Q: The target is a DUF1203 domain-containing protein: MSYVIAGIDPAPFRQFYGLSEQALAAEQVVRMTADDDSGFPCRVTLEDAAPGETLLLLNHEHLPDPGPYRARHAIFVREGAETPALYIDEIPEQLATRLLSVRAFDRYAMMTNADVVEGSALEPMIGTMFGDPAVAFLHIHYARRGCFAACVDRG

The starting minibinder is: MKLSPEELEEEAKEIAKHLGKYRVRLPDGSVIEPITVEDLKAAASSGSPSPKFAKLKRVYLAMKRR

The two are predicted to dock like this:
């Protein structure tokens, strides 16, 4: 089994880096400071922000494809993140420590399967879902709040 | 099976072009940031098989197909 898990491109968010609170509010973006080591997962780096680091809470269209599953949700991006992560045949610790919703999509972005797993069992779940050749990619969401976490592609 | 030096150079350039924007995490715990043509050529050194180069090439091909 081979897969990749990629962080999102930070380019659309660079415009927000360093803005005043008032300017951020005008863009529907909220700056927050991490106050623990587990509650502030960045979608660019696929790491949890350390206490004291700043993040931007913003609405991101994680499934822009036309159709009934088109979707957007609130996500955190560490302010200043420039380099997205790419995990090859490895589960990010950020995902491994959380309860996850795993959603399988075909090439038309129709959801063909879904399940909830502990992050420690994510890797075998990826293998199971990609066992169906119709599945083109997976989306991982944090199960409790429902936010988009990452896309998983076949490797 | 074995690539010429010219073929390796061209493959390394293509892989670096597409993967170079990422901070790459491999299952052995190593981190590559960013992947450069020089890194890929070193991983594909002409005297020995390079499992790392082969894996990065597979990932490049998979991501390019989606």
């Amino acid at each position: 089994m081979s897969y990749v898990i990629a962080g999102i491109d930070p380019a659309p968010f660079r415009q927000f880096y360093g803005l005043s609170e008032q300017a951020l509010a005008a863009e529907q973006v909220v700056r927050m400071t991490a106050d623990d080591d587990s509650g502030f997962p960045c979608r660019v780096t696929l790491e949890d922000a350390a206490p004291g680091e700043t993040l931007l809470l913003l609405n991101h269209e994680h499934l822009p494809d036309p159709g009934p599953y088109r979707a957007r949700h609130a996500i955190f991006v560490r302010e200043g993140a420039e380099t997205p992560a790419l995990y090859i045949d490895e589960i990010p610790e950020q995902l491994a420590t959380r309860l996850l919703s795993v959603r399988a999509f075909d090439r038309y972005a129709m959801m063909t399967n879904a399940d909830v797993v502990e992050g420690s069992a994510l890797e075998p779940m990826i293998g199971t879902m990609f066992g169906d050749p119709a599945v083109a990619f997976l989306h991982i969401h944090y199960a409790r709040r429902g936010c988009f976490a990452a896309c998983v592609d076949r490797g | 099976m074995k690539l010429s030096p010219e073929e390796l150079e061209e493959e390394a350039k293509e892989i670096a072009k597409h993967l170079g924007k990422y901070r790459v995490r491999l299952p052995d715990g190593s981190v590559i940031e960013p992947i450069t043509v020089e890194d890929l050529k070193a991983a594909a050194s002409s005297g020995s098989p390079s499992p790392k180069f082969a894996k990065l090439k597979r990932v490049y091909l998979a991501m390019k197909r989606r």

A: All structures and effects on binding described here are computed predictions, not laboratory measurements.

Q: L26, in the binder's first strand, rests against target I88. Is binding preserved in the L26F design?

A: Preserved and improved, by prediction, so it becomes the incumbent. F26 also meets I88, and binder E33 gains a hydrogen bond to target T83. The larger ring may cover I88 better.

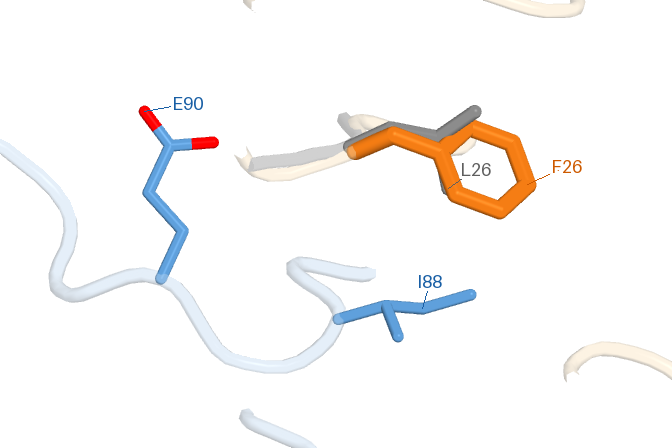
L26F with target I88 and E90, the old side chain gray, the new one orange and target residues blue. These views use one predicted model apiece and draw its polar contacts as dashes; the text counts only contacts that most of the models share.

Q: In that strand, R23 makes backbone hydrogen bonds to target P84 and L86. True or false: R23A changes binding very little.

A: True, as modelled, and the incumbent stays. Alanine keeps both bonds, which need no long side chain.

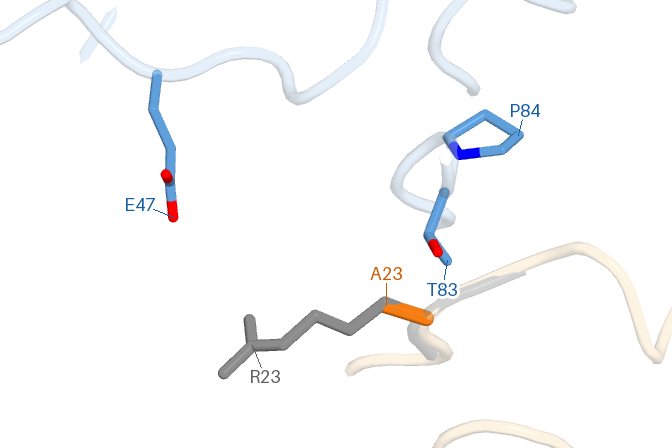
R23A with target E47, T83 and P84.

Q: Y22T+R23A also replaces the loop tyrosine lying against target P84 and L86. What happens to binding?

A: Predicted binding deteriorates sharply, and the binder cannot be placed reliably. Since R23A alone is tolerated, losing the tyrosine's broad packing surface is the likely cause.

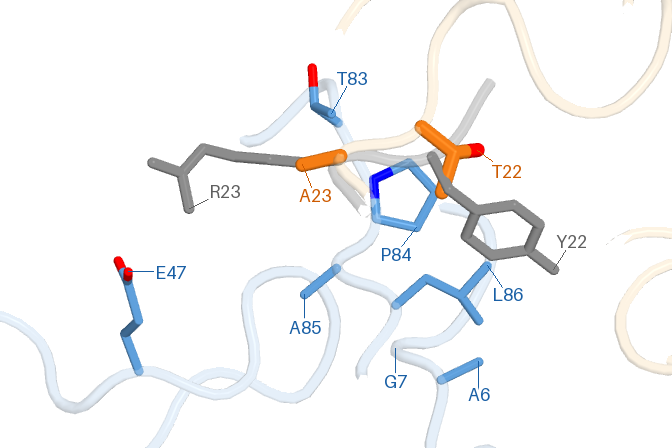
Y22T+R23A with target E47, P84 and L86 among the surrounding residues.

Q: Strand residue V24 nestles against target L86 and I88. Tell me whether V24W gains or loses affinity.

A: It loses a great deal of predicted affinity, and no dependable pose emerges. Tryptophan is probably too bulky to let the strands pair.

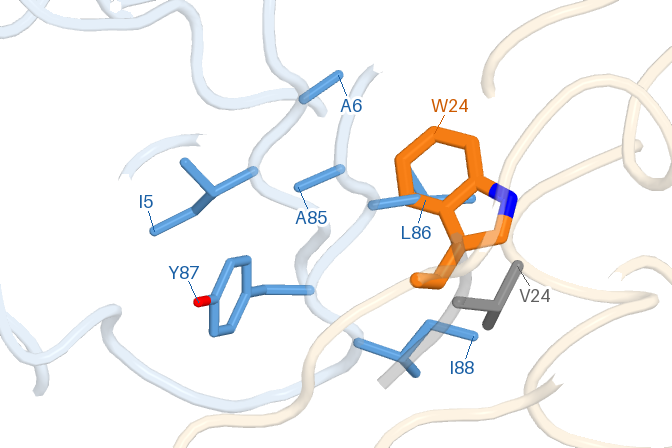
V24W laid onto the earlier design's pose, with target I5, A6 and A85 through I88.

Q: What's the verdict on V24Y, at the same valine?

A: Unfavorable, with much weaker computed binding and again an uncertain placement. Both aromatics fare badly, suggesting room for only a compact side chain.

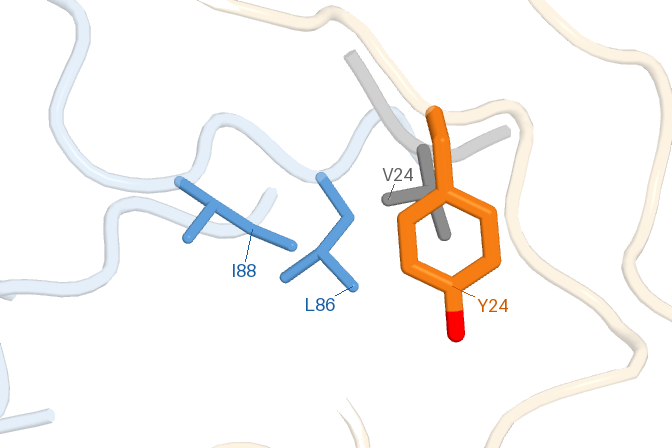
V24Y with target L86 and I88.

Q: K55, in the binder's third helix, touches target I88, hydrogen-bonds to S2 and forms a salt bridge with D89. Is binding preserved with K55Y?

A: No, predicted binding is reduced. Tyrosine keeps only the I88 contact, and binder M63 leaves target L86. Losing the positive charge beside D89 probably matters.

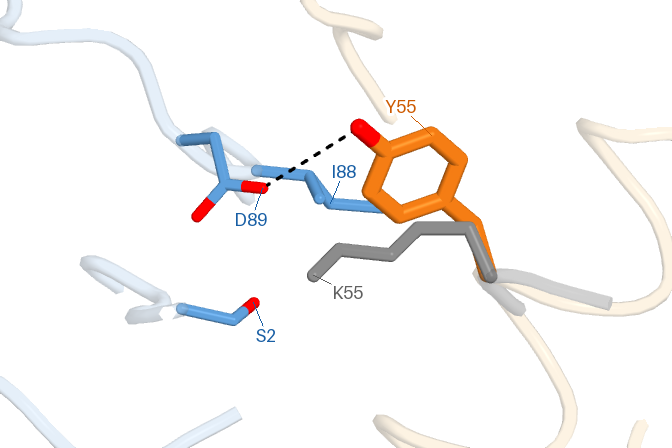
K55Y with target S2, I88 and D89.

Q: The binder's terminal R66 lies against target F137 and pairs with the charge of D153. True or false: R66H changes binding very little.

A: True in the prediction, so arginine stays. Histidine hydrogen-bonds to D153, which may be an adequate replacement.

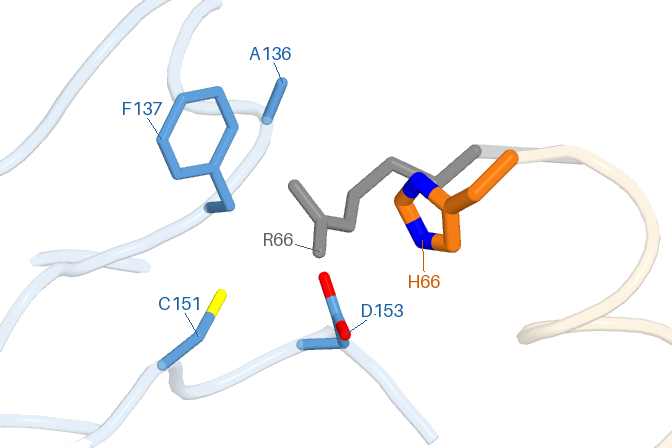
R66H with target A136, F137, C151 and D153.

Q: Strand residue R25 pairs its backbone with target L86 and I88, touches Y87 and bridges to E90. What happens with R25P+K55N, which also replaces the lysine facing target D89?

A: Modelled binding falls steeply, leaving no trustworthy pose. Proline lacks the amide hydrogen needed for strand pairing, and asparagine lacks lysine's charge. Either or both could be responsible.

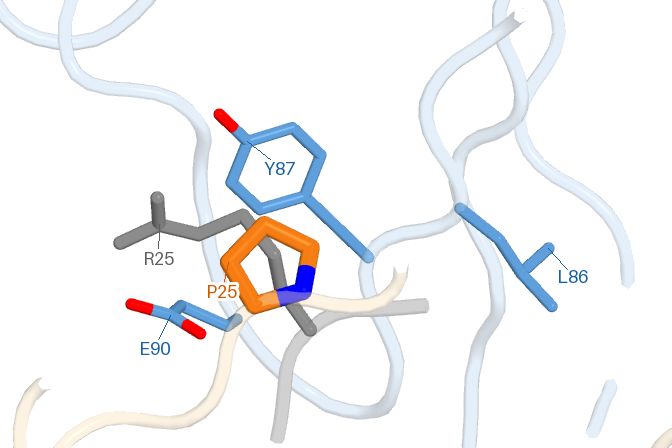
R25P with target L86, Y87 and E90.

Q: K55R+M63L changes that lysine and a methionine in the same helix that contacts target V4 and L86. Does it gain or lose affinity?

A: It gains predicted affinity and becomes the incumbent. R55 retains target I88 and D89 and hydrogen-bonds to the backbone of G155 instead of to S2, while L63 keeps L86. Arginine's reach may help, but neither substitution is isolated.

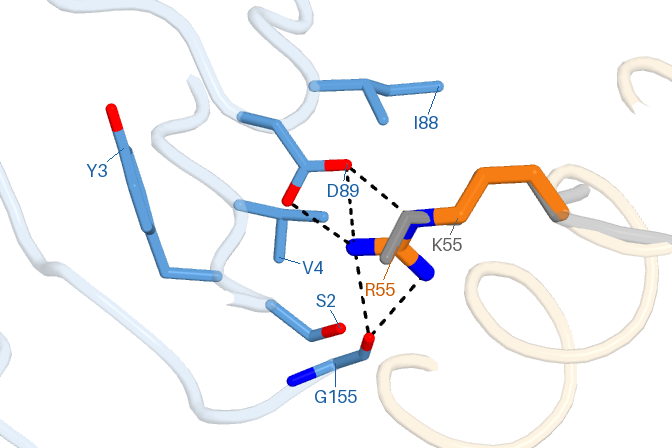
K55R with target residues including S2, I88, D89 and G155.

Q: Binder R23 now has a salt bridge to target E47, and loop residue P27 rests on target D89. What's the verdict on R23W+P27Y?

A: Unfavorable, with far weaker binding expected. W23 keeps its backbone bonds but trades E47 for target T83. Y27 still meets D89 and adds a backbone bond to target I88. These contacts hardly explain so large a drop, though losing proline's rigidity might.

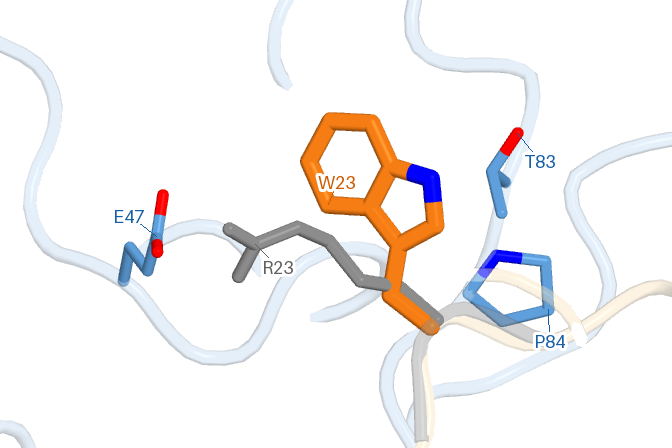
R23W with target E47, T83 and P84.

Q: Binder L63 sits against target L86. Is binding preserved with L63F?

A: Yes, essentially preserved in the prediction, and leucine stays. The ring also reaches target V4, but binder V59 loses target I88, so the changes may cancel.

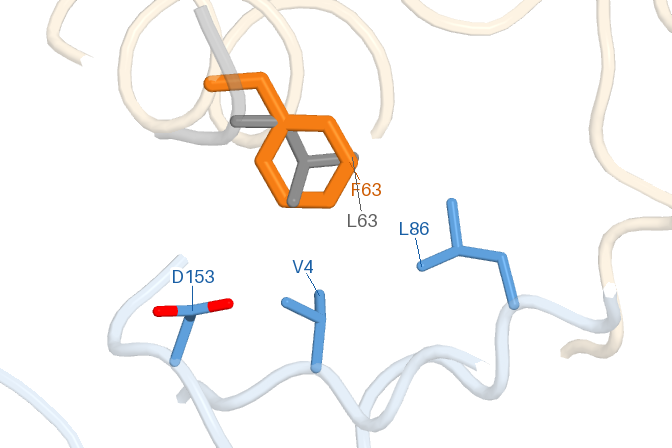
L63F with target V4, L86 and D153.

Q: V59, in the third helix, contacts target V4 and I88. True or false: V59A changes binding very little.

A: False; predicted binding improves, and this is the new incumbent. A59 touches only I88. Binder R58 now meets target G155 as R55 lets go of it, and binder R65 hydrogen-bonds to target R154's backbone. A smaller side chain may let the helix settle closer.

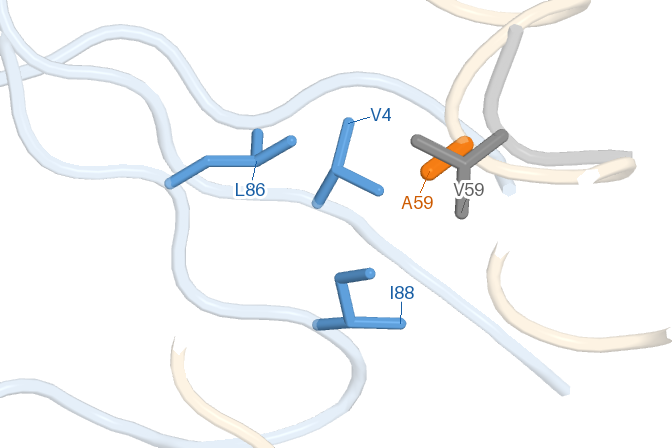
V59A with target V4, L86 and I88.

Q: Binder R55 still holds target I88 and D89. What happens when the binder carries R55F?

A: Computed binding deteriorates greatly. Phenylalanine keeps I88 but forfeits the salt bridge, and binder R25 loses its polar links to target E47 and Y87. As with tyrosine, a ring seems a poor replacement for the charge.

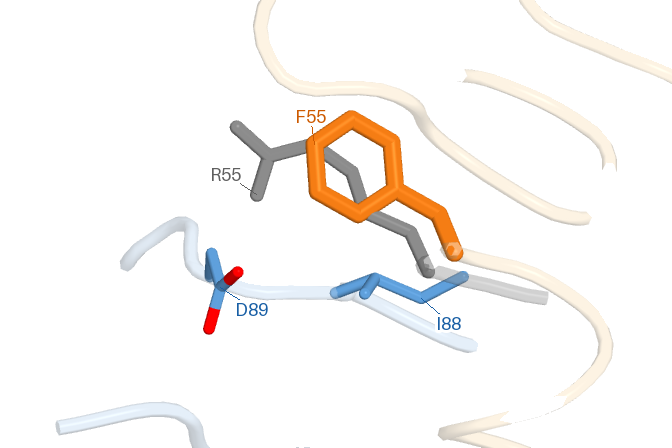
R55F with target I88 and D89.

Q: P27I replaces the loop proline beside target D89. Tell me whether it gains or loses affinity.

A: It loses predicted affinity heavily. Isoleucine only grazes target I88, D89 and E90, and binder R55 slips off I88. Proline may hold the end of the strand in shape.

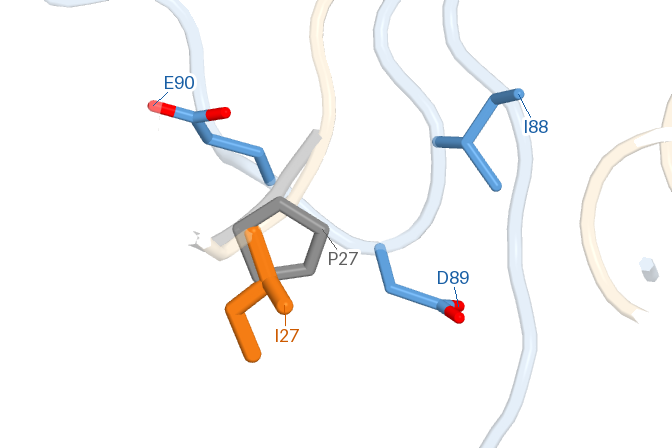
P27I with target I88, D89 and E90.

Q: Another binder loop proline, P34, has no consistent target contact. What's the verdict on P34N?

A: Favorable: modelled binding improves, and the substitution is carried forward. N34 just brushes target T83, while binder K21 gains a salt bridge to target D9. The local contacts explain little, so the effect may be indirect.

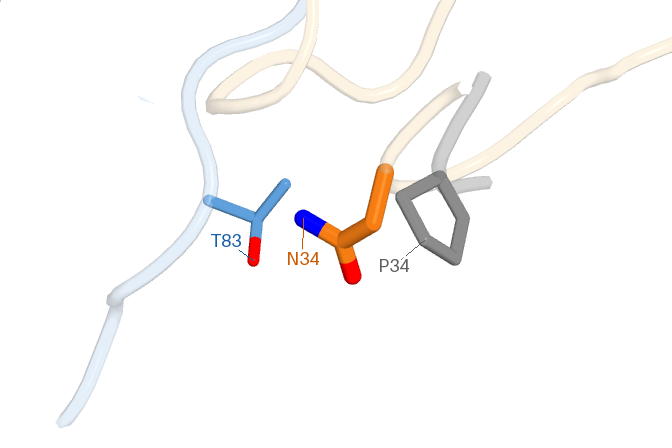
P34N with target T83.

Q: Besides its backbone pairing, binder R25 now bridges to target E47 and both touches and hydrogen-bonds to Y87. Binder F26 only skims target I88 and E90. Is binding preserved with R25I+F26L?

A: Preserved and improved, as predicted, giving a new incumbent. I25 gives up the polar side-chain links but keeps the backbone bonds and Y87 packing, and the restored L26 rests on I88. Isoleucine's preference for strands may help, though the credit cannot be divided.

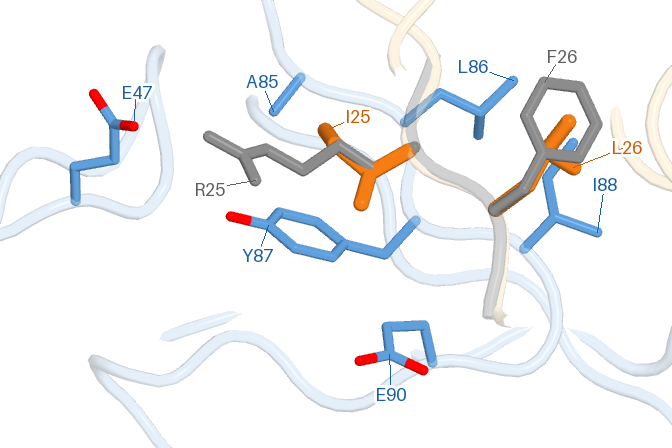
R25I+F26L with target residues including E47, Y87, I88 and E90.

Q: L19, in the binder's first helix, scarcely reaches target L86, and E33, in its second strand, grazes target T83. True or false: L19K+E33D changes binding very little.

A: False; predicted binding deteriorates severely. Neither new residue holds a contact, and binder R23 loses target E47, although contacts appear elsewhere. Lysine might disturb the binder's own hydrophobic packing, but the cause is unresolved.

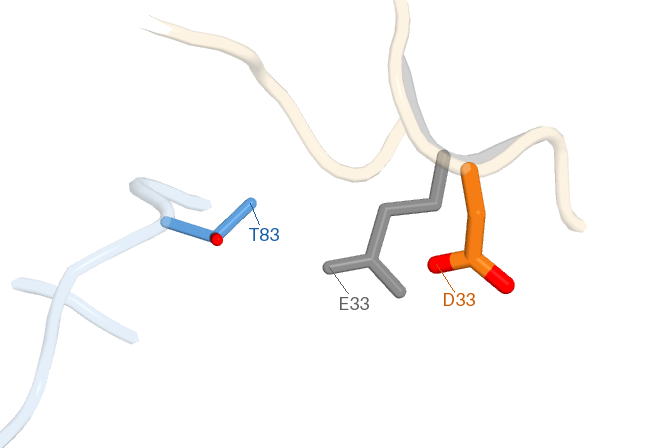
E33D with target T83.

Q: Binder R23 bridges to target E47 and pairs with P84 and L86. What happens to binding with R23K?

A: It is expected to stay level, and the incumbent stands. Lysine keeps the same interactions, as its similar charge would suggest.

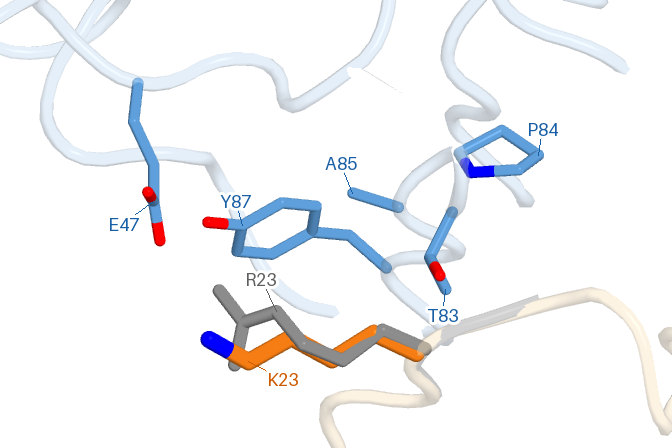
R23K with target E47, T83, P84, A85 and Y87.

Q: Which design is best overall?

A: The one carrying R25I+P34N+K55R+V59A+M63L, with a confidently modelled interface and far better predicted binding than the start: MKLSPEELEEEAKEIAKHLGKYRVILPDGSVIENITVEDLKAAASSGSPSPKFARLKRAYLALKRR

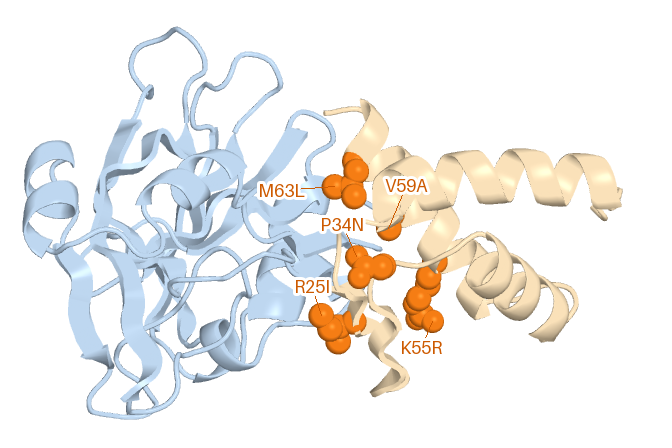
The final complex, with the target pale blue, the binder pale orange and side chains that differ from the start as orange spheres.

Q: What does this target want from a binder?

A: The predictions favor a strand whose backbone, at binder positions 23 and 25, pairs with target P84, L86 and I88. Around it they favor tyrosine at 22, compact valine at 24, isoleucine at 25 together with leucine at 26, and proline at 27. Position 23 accepts arginine, lysine or alanine.

In the binder's third helix, they favor a positive charge at 55 facing target D89, a small residue at 59 against target I88, and a hydrophobic one at 63 against target L86. Arginine or histidine serves at 66, and asparagine is preferred to proline at 34.

They argue against aromatics at binder positions 24 and 55, and against replacing P27. Removing Y22, placing proline at 25 and introducing L19K+E33D also look costly, though that evidence comes only from combined substitutions.